Student: Here is a minibinder meant for feruloyl-CoA 6-hydroxylase from flowering plants. How does it sit?

The target: MKELSMRIVEMLGRSLKVDPSYYREYFVEGVLMLKCNFYPRCAEPEFTLGTGPHRDTNSHTILYQDDQVQGLQVFVDNQWKLVRPISHALVVAIGDTFQALTNKMYKSCLHRAVVNNEQERLSLAFFISPAEGKPIKAPEDLISIDKPRLYPEFTWSNLLYYIQNHYRADDATLQNFCKWLQST

The starting binder: MILESLSGLVVISIEDLLKDSESIDAEEVEKQLEEIAKKGFKILRKQPPKKPGSLTFKFRLNDFSLV

Co-folded model of the target and the binder:
């Protein structure tokens, strides 16, 4: 999983024309949280969610999904779109920390999981976080007059403290965290 | 290569992600992922929840052996 995660952040760095080692260095001492998610069949799937709408606060989440059963949705253009299962593929959901590391060039994913009345669904979620003490800062390569720095420097431990003490399961966590950090 | 991209979500081929690797084979990675899924699923099926549920495990990235 370490090498897979490193290749993902290097690929994302190349897509932004950033030296791939810039992002790789954030995760050498990084943390992984594995969730094995189970979504049972539901008689009335229209009224029940598997997991409610949220953004991940970590850097990025690697999802290994069942290629036969759909359940992951992402919020795009004021609507929920289903992420079609693709065999031999990984789904990477961008989190709030990586949004900050890219100065919002990659936006964190507002997503949810739905259930269905015919089949259960399983997924593996690998939540990747940077080393707790390394200052989270977008590289100068992404900063210009037209795209000024959007976020103060912070650490993963700063964000974790905020979540534990001011936590809300919504889509505004990073914005509220930055306001809190600058007021203290 | 990126197979699909939606607002903050990227779908990536495992084979394409690993194509230049000499140390990691895409087939072996998928076998390990399926083994993890089978173990987690076996535990959940012993006491199937009526509602969505999960098993959670925390690791340092250096300690997780999908290298």
């Amino acid at each position: 999983m370490k090498e897979l995660s490193m290749r993902i952040v290097e690929m994302l760095g190349r897509s932004l024309k950033v030296d791939p080692s810039y992002y790789r260095e954030y995760f050498v001492e990084g943390v992984l949280m594995l969730k094995c998610n189970f979504y049972p069949r539901c008689a009335e799937p229209e009224f029940t969610l598997g997991t409610g709408p949220h953004r991940d606060t970590n850097s990025h989440t690697i999802l290994y999904q069942d290629d036969q059963v759909q359940g992951l949705q992402v919020f795009v253009d004021n609507q929920w779109k289903l992420v079609r299962p693709i065999s031999h593929a990984l789904v990477v959901a961008i989190g709030d920390t990586f949004q900050a590391l890219t100065n919002k060039m990659y936006k964190s994913c507002l997503h949810r999981a739905v259930v269905n009345n015919e089949q259960e669904r399983l997924s593996l979620a690998f939540f990747i976080s940077p080393a707790e003490g390394k200052p989270i800062k977008a590289p100068e390569d992404l900063i210009s007059i037209d795209k000024p720095r959007l976020y103060p420097e912070f650490t993963w431990s700063n964000l974790l403290y905020y979540i534990q003490n001011h936590y809300r399961a919504d889509d505004a966590t990073l914005q509220n965290f930055c306001k809190w950090l600058q007021s203290t | 290569m990126i197979l699909e991209s939606l607002s903050g979500l990227v779908v990536i081929s495992i084979e394409d992600l690993l194509k230049d690797s000499e140390s990691i084979d895409a087939e072996e990675v998928e076998k390990q992922l399926e083994e993890i899924a089978k173990k987690g699923f076996k535990i959940l099926r012993k006491q199937p929840p009526k509602k969505p549920g999960s098993l959670t495990f925390k690791f340092r990235l250096n300690d997780f052996s999908l290298v």

Tutor: All the structures and binding effects here come from prediction, with no laboratory measurement behind them. Binder residues 10 and 12 pair backbones with target V92 and L90, and binder residues 55 to 59 run along the target strand from C36 to L32. The binder's first helix meets target L4, R7 and I8, while its second covers target Y64, L122, L124 and F126. Each variant is compared with the incumbent, the best design so far.

Student: Consider I36→M, S54→W, T56→S and N62→W. Binder I36 touches target L124, and binder S54 and T56 lie by target N37, M33 and K35. Binder N62 hydrogen-bonds to target K2 and V28. Does this raise, lower or preserve binding?

Tutor: It preserves predicted binding, so the incumbent stays. Binder W62 rests on target K2, M6 and V28, perhaps making up in packing for the lost hydrogen bonds. Binder M36 also reaches target F126.

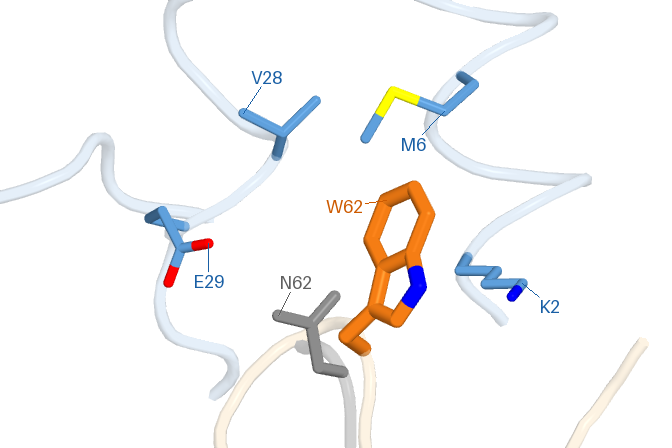
N62→W by target K2, M6, V28 and E29, with the old side chain gray, the new one orange and target residues blue. Here and below, any dashes link polar atoms that lie close in one sampled model; some don't hold up in repeat predictions, and the text doesn't count them.

Student: What's the binding outcome of I24→E, F59→L and F64→L? The old residues touch target E3, L32, and the M1, L32 and F126 cluster, respectively.

Tutor: No meaningful shift is predicted. Binder E24 only grazes the target, but both leucines still cover target L32, suggesting that a ring isn't essential there.

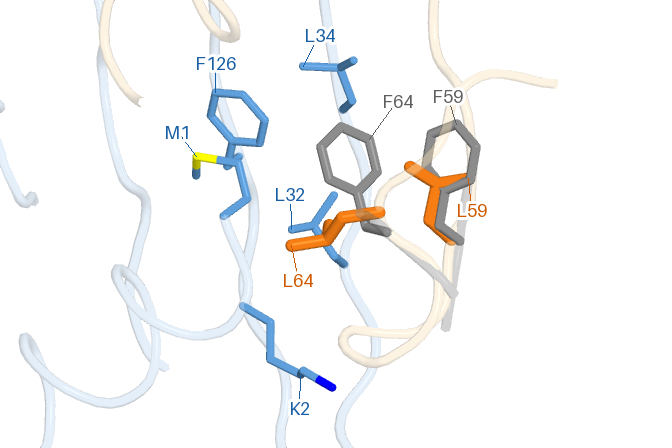
F64→L and F59→L near target M1, L32 and F126.

Student: Binder I14 sits on target H88, A89 and L90, and binder L17 on target L4, R7 and I8. Binder L44 and F64 cover target F38 and F126. Does the I14→L, L17→S, L44→K, F64→I variant lose affinity?

Tutor: Yes, predicted affinity falls, and no reliable pose emerges. Serine and lysine replace leucines on largely greasy surfaces, a plausible cost, though no mutation is isolated.

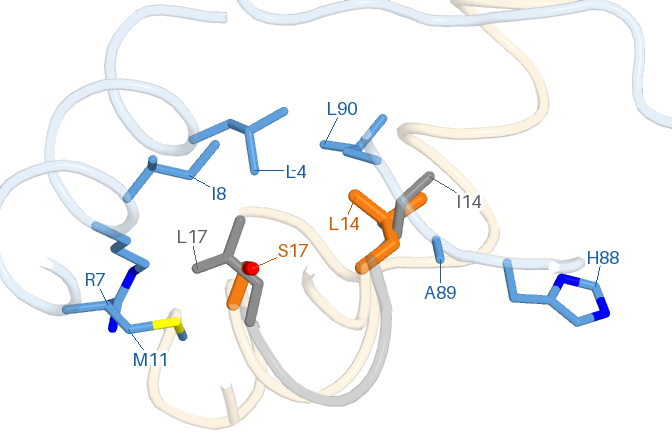
I14→L and L17→S near target L4, R7, I8, H88 and L90.

Student: Is the I12→Y, L17→M, L55→M variant going to bind worse? Binder I12 touches target M11, binder L17 lies on the target's opening helix, and binder L55 pairs with target C36.

Tutor: No, about equally in the model. Binder Y12 adds target V92, and binder M17 covers target L4, I8 and M11. The backbone bonds persist, and the replacements probably supply equivalent hydrophobic cover.

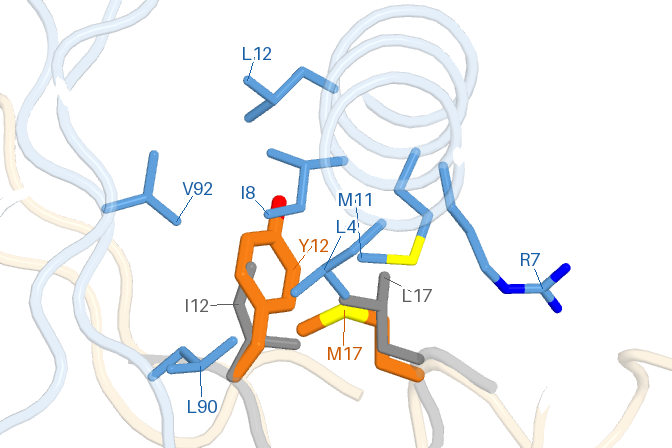
I12→Y and L17→M among target L4, I8, M11 and V92.

Student: Consider S21→K, L33→M and T56→S. Binder S21 brushes target R7, binder L33 rests on target Y64 and F126, and binder T56 on target M33 and K35. Which way does binding go?

Tutor: Down, in the prediction, with the binder's placement uncertain. Lysine beside target R7 could be repelled, but the other mutations may contribute.

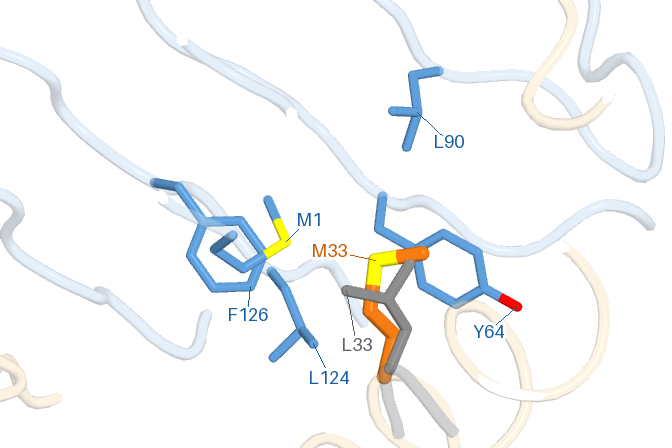
L33→M near target Y64, L124 and F126.

Student: What's the outcome of S21→N, I36→N, S54→A and F57→M? The first three sit by target R7, L124 and N37, while binder F57 both pairs with and leans on target L34.

Tutor: A predicted reduction. Binder N36 and M57 hardly reach their partners, and binder N62 loses its hydrogen bonds. Polar asparagine probably suits the greasy patch at target L124 poorly, though it doesn't act alone.

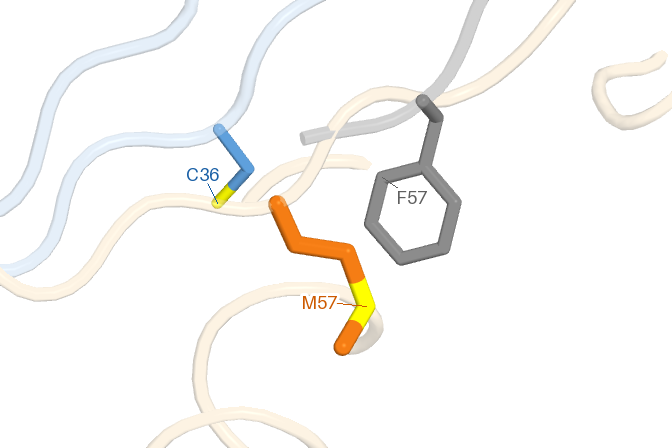
F57→M near target C36, with the old binder overlaid on the new pose.

Student: Does the I36→M, F41→R, F59→Y variant lose affinity? Binder I36 touches target L124, binder F41 lies on target F38, E120 and L122, and binder F59 pairs with target L32.

Tutor: No, it gains predicted affinity and becomes the incumbent. Binder R41 forms salt bridges with target D66 and E120 while still touching target L122. Binder M36 reaches target L34 and F126, and binder Y59 keeps its pairing. Arginine seems well matched to that acidic spot, but the credit belongs to the set.

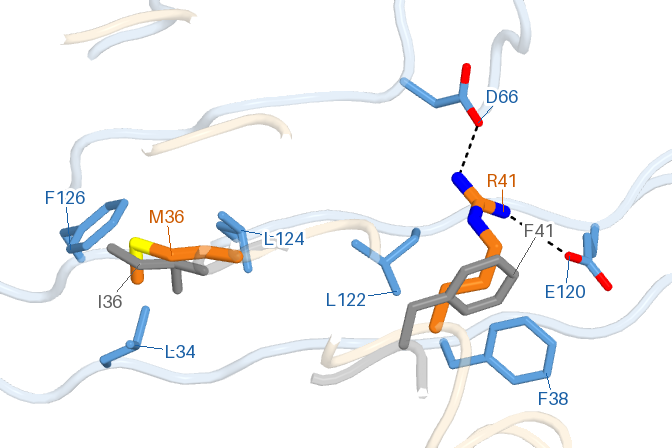
F41→R and I36→M with target L34, D66, E120, L122 and F126.

Student: Is L17→D, L18→Y, E34→Y and N62→D going to bind worse? Both leucines touch target L4, binder E34 meets target Y64, and binder N62 bonds to target K2 and V28.

Tutor: Yes, far worse by prediction, with no trustworthy pose. Burying aspartate against target L4 and I8 is one likely penalty, consistent with the earlier variant carrying serine there.

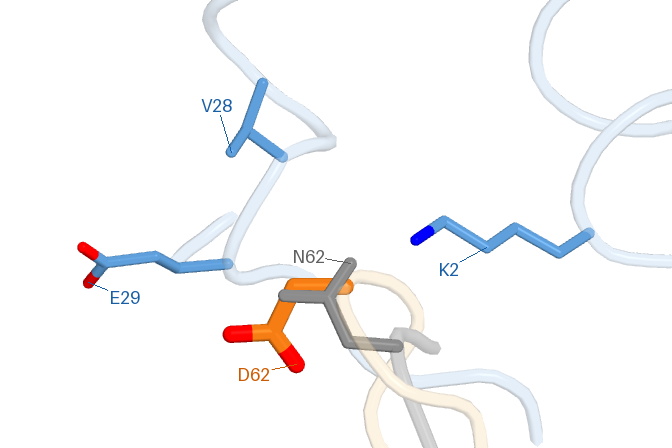
N62→D beside target K2, V28 and E29.

Student: Consider D20→A, L33→F, L44→Y and L55→R. Binder D20 has a salt bridge to target R7, and the leucines meet target Y64 and F126, C36 and F38, and the C36 backbone, respectively. Is binding raised, lowered or preserved?

Tutor: Preserved, as modelled. Binder F33 spreads onto target M1, L4 and L90, but the bridge to target R7 and the backbone bond at binder position 55 disappear. Gains and losses may cancel.

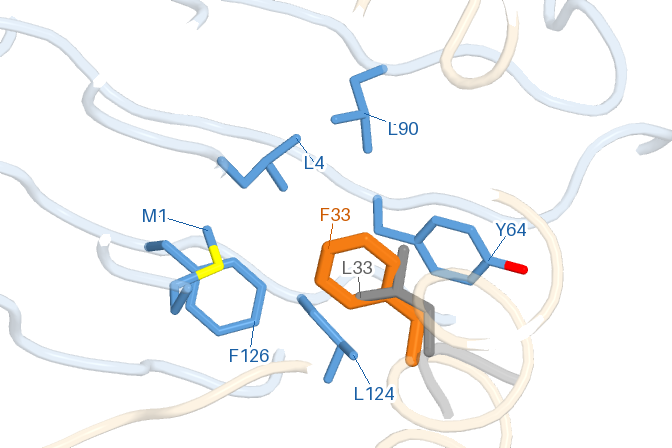
L33→F among target M1, L4, Y64, L90 and F126.

Student: What comes of G8→V, S13→V and F57→I? Binder G8 bonds to target I94's backbone, binder S13 skims target H88 and A89, and binder F57 pairs with target L34.

Tutor: No meaningful predicted shift. Binder V8 keeps its bond and adds target K107 and C109, so there seems to be room for a side chain. Binder I57 largely lets go of target L34.

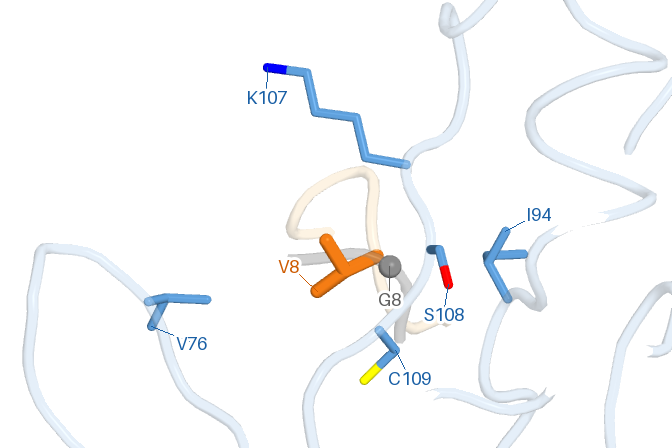
G8→V near target I94, K107 and C109.

Student: Does the I2→M, A37→P, L66→G variant lose affinity? Binder I2 now has no steady partner, binder A37 grazes target L122 and L124, and binder L66 touches target M1.

Tutor: Yes, predicted affinity drops sharply, and the pose is unresolved. Those sparse contacts explain little. Proline may disrupt the binder's second helix, since it cannot donate a backbone hydrogen bond.

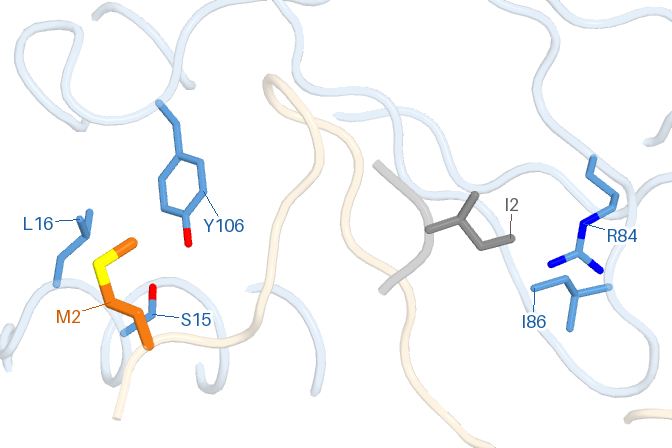
I2→M near target S15, L16 and I86, with the variant overlaid on the earlier design's pose.

Student: Is S21→D, L55→V and F57→A going to bind worse? Binder S21 is just within reach of target E3 and R7, while binder L55 and F57 pair with target C36 and L34.

Tutor: No, it is predicted to bind better, and it becomes the incumbent. Binder D21 makes a salt bridge with target R7, and binder S23 adds a hydrogen bond there. The pose shifts too: binder V55 now lies loosely by target F38 and binder A57 by target C36, as though the strand has slid. Either the charge pairing or the new alignment could be responsible.

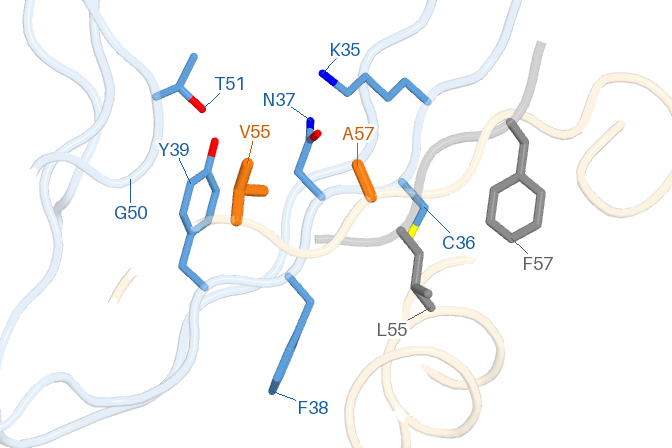
L55→V and F57→A along target K35 to Y39, with the old binder overlaid on the new pose.

Student: Consider L3→R, L9→E and K58→H. Binder L9 nestles against target V83, V91 and C109. Binder L3 only skims target I86 and A89, and binder K58 target L34 and K35. What happens to binding?

Tutor: The prediction lowers it. Binder E9 leaves that pocket and touches only target V74, while binder R3 finds no stable partner. A charge probably fits poorly among those nonpolar side chains.

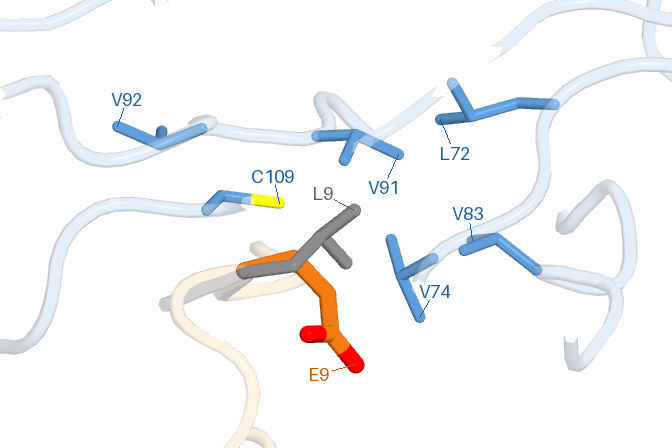
L9→E near target V74, V83, V91 and C109.

Student: What's the outcome of V10→I, M36→I and K58→E? Binder V10 pairs with target V92, binder M36 covers target L124 and F126, and binder K58 grazes target K35.

Tutor: A predicted reduction, despite binder I10 reaching target I94 and Y106 and binder E58 bridging to target K35. Binder I36 misses target F126, and binder S23 loses its bond to target R7. Those losses may matter, but the contacts give no clear verdict.

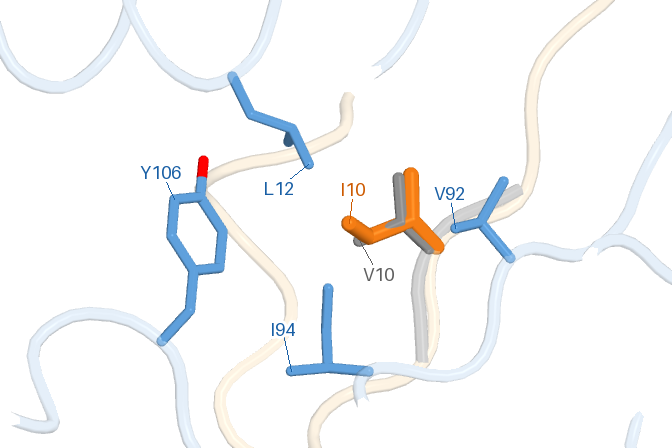
V10→I near target V92, I94 and Y106.

Student: Does the E4→Q, L6→F, L17→F, G40→A variant lose affinity? Binder L6 touches target V74, and binder L17 target R7, I8 and M11. Binder E4 hardly meets target I86, and binder G40 hardly meets target C36 and L122.

Tutor: No, it gains in the prediction and is the new incumbent. Binder Q4 hydrogen-bonds to target R84's backbone, binder F6 adds target V83, and binder F17 adds target L4. Binder A40 settles against target C36 and L122. Together they appear to fill gaps at several sites.

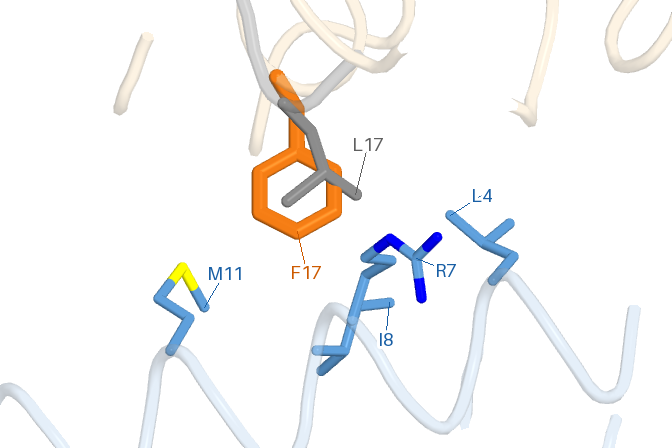
L17→F against target L4, R7, I8 and M11.

Student: Is I24→L, E34→Q and K58→E going to bind worse? Binder I24 lies on target E3 and R7, binder E34 brushes target Y64, and binder K58 touches target K35.

Tutor: No, the model rates it about equal. Binder L24 and E58 keep the same partners, and binder Q34 sits closer against target Y64. No salt bridge to target K35 appears this time, so that pairing looks undependable.

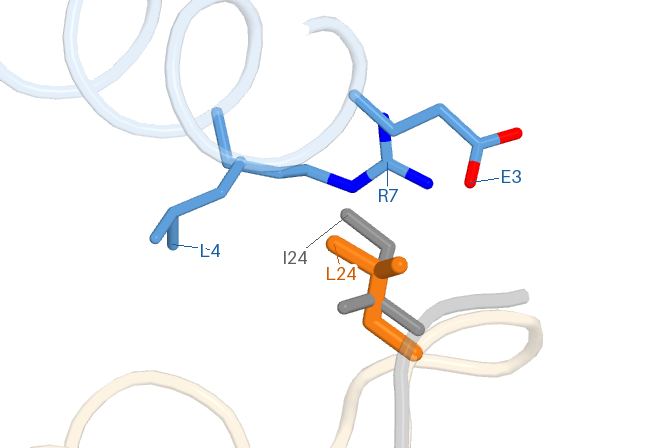
I24→L beside target E3, L4 and R7.

Student: Consider L9→M, P52→G and S54→V. Binder L9 occupies the pocket at target V83, V91, A93 and C109. Binder P52 skims target T48 and L49, and binder S54 touches target Y39 and bonds to target G50. Does binding rise, fall or hold?

Tutor: It is predicted to hold, so the incumbent stays. Binder M9 remains in the pocket and reaches target L72 and H111, probably because, unlike glutamate, it is nonpolar. Binder V54 trades the hydrogen bond for packing.

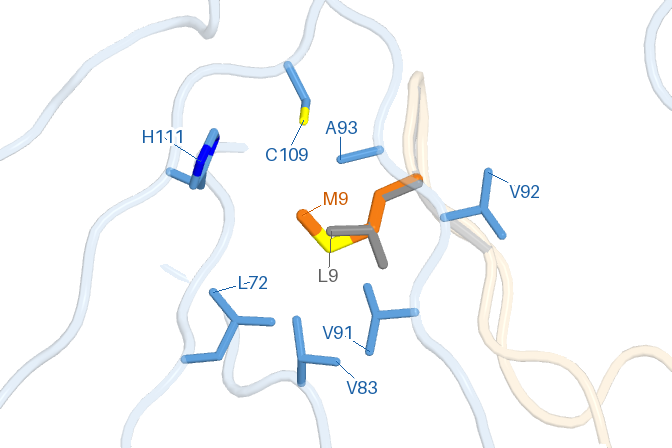
L9→M among target L72, V83, V91, C109 and H111.

Student: Which design comes out best overall?

Tutor: The one carrying I36→M, F41→R and F59→Y, then S21→D, L55→V and F57→A, then E4→Q, L6→F, L17→F and G40→A. It is predicted to bind far better than the start, with a confidently modelled interface.

Its sequence: MILQSFSGLVVISIEDFLKDDESIDAEEVEKQLEEMAKKARKILRKQPPKKPGSVTAKYRLNDFSLV

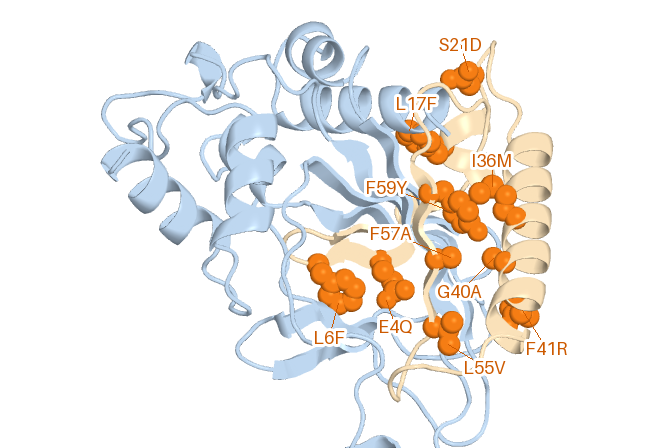
The whole final complex, with the target pale blue, the binder pale orange and the side chains that differ from the start as orange spheres.

Student: So what does this target want from a binder?

Tutor: The predictions favor backbone pairing on two fronts: binder residues 8, 10, 12 and 14 with target I94, V92, L90 and H88, and binder residues 55, 57, 59 and 61 with target F38, C36, L34 and L32. Small side chains suffice at binder 55 and 57 in that alignment.

They favor hydrophobic residues at binder 6 and 9 near target V83, at binder 17 against target L4, I8 and M11, at binder 33 and 36 over target F126, and at binder 44 on target F38. Alanine fits at binder 40. Charges do best opposite complementary ones, with aspartate at binder 21 facing target R7 and arginines at binder 41 and 45 facing the acidic patch of target D66 and E120.

They disfavor polar or charged residues at binder 9, 17 and 36, lysine beside target R7, and proline within the second helix. Because the mutations come in groups, each of these preferences remains an inference.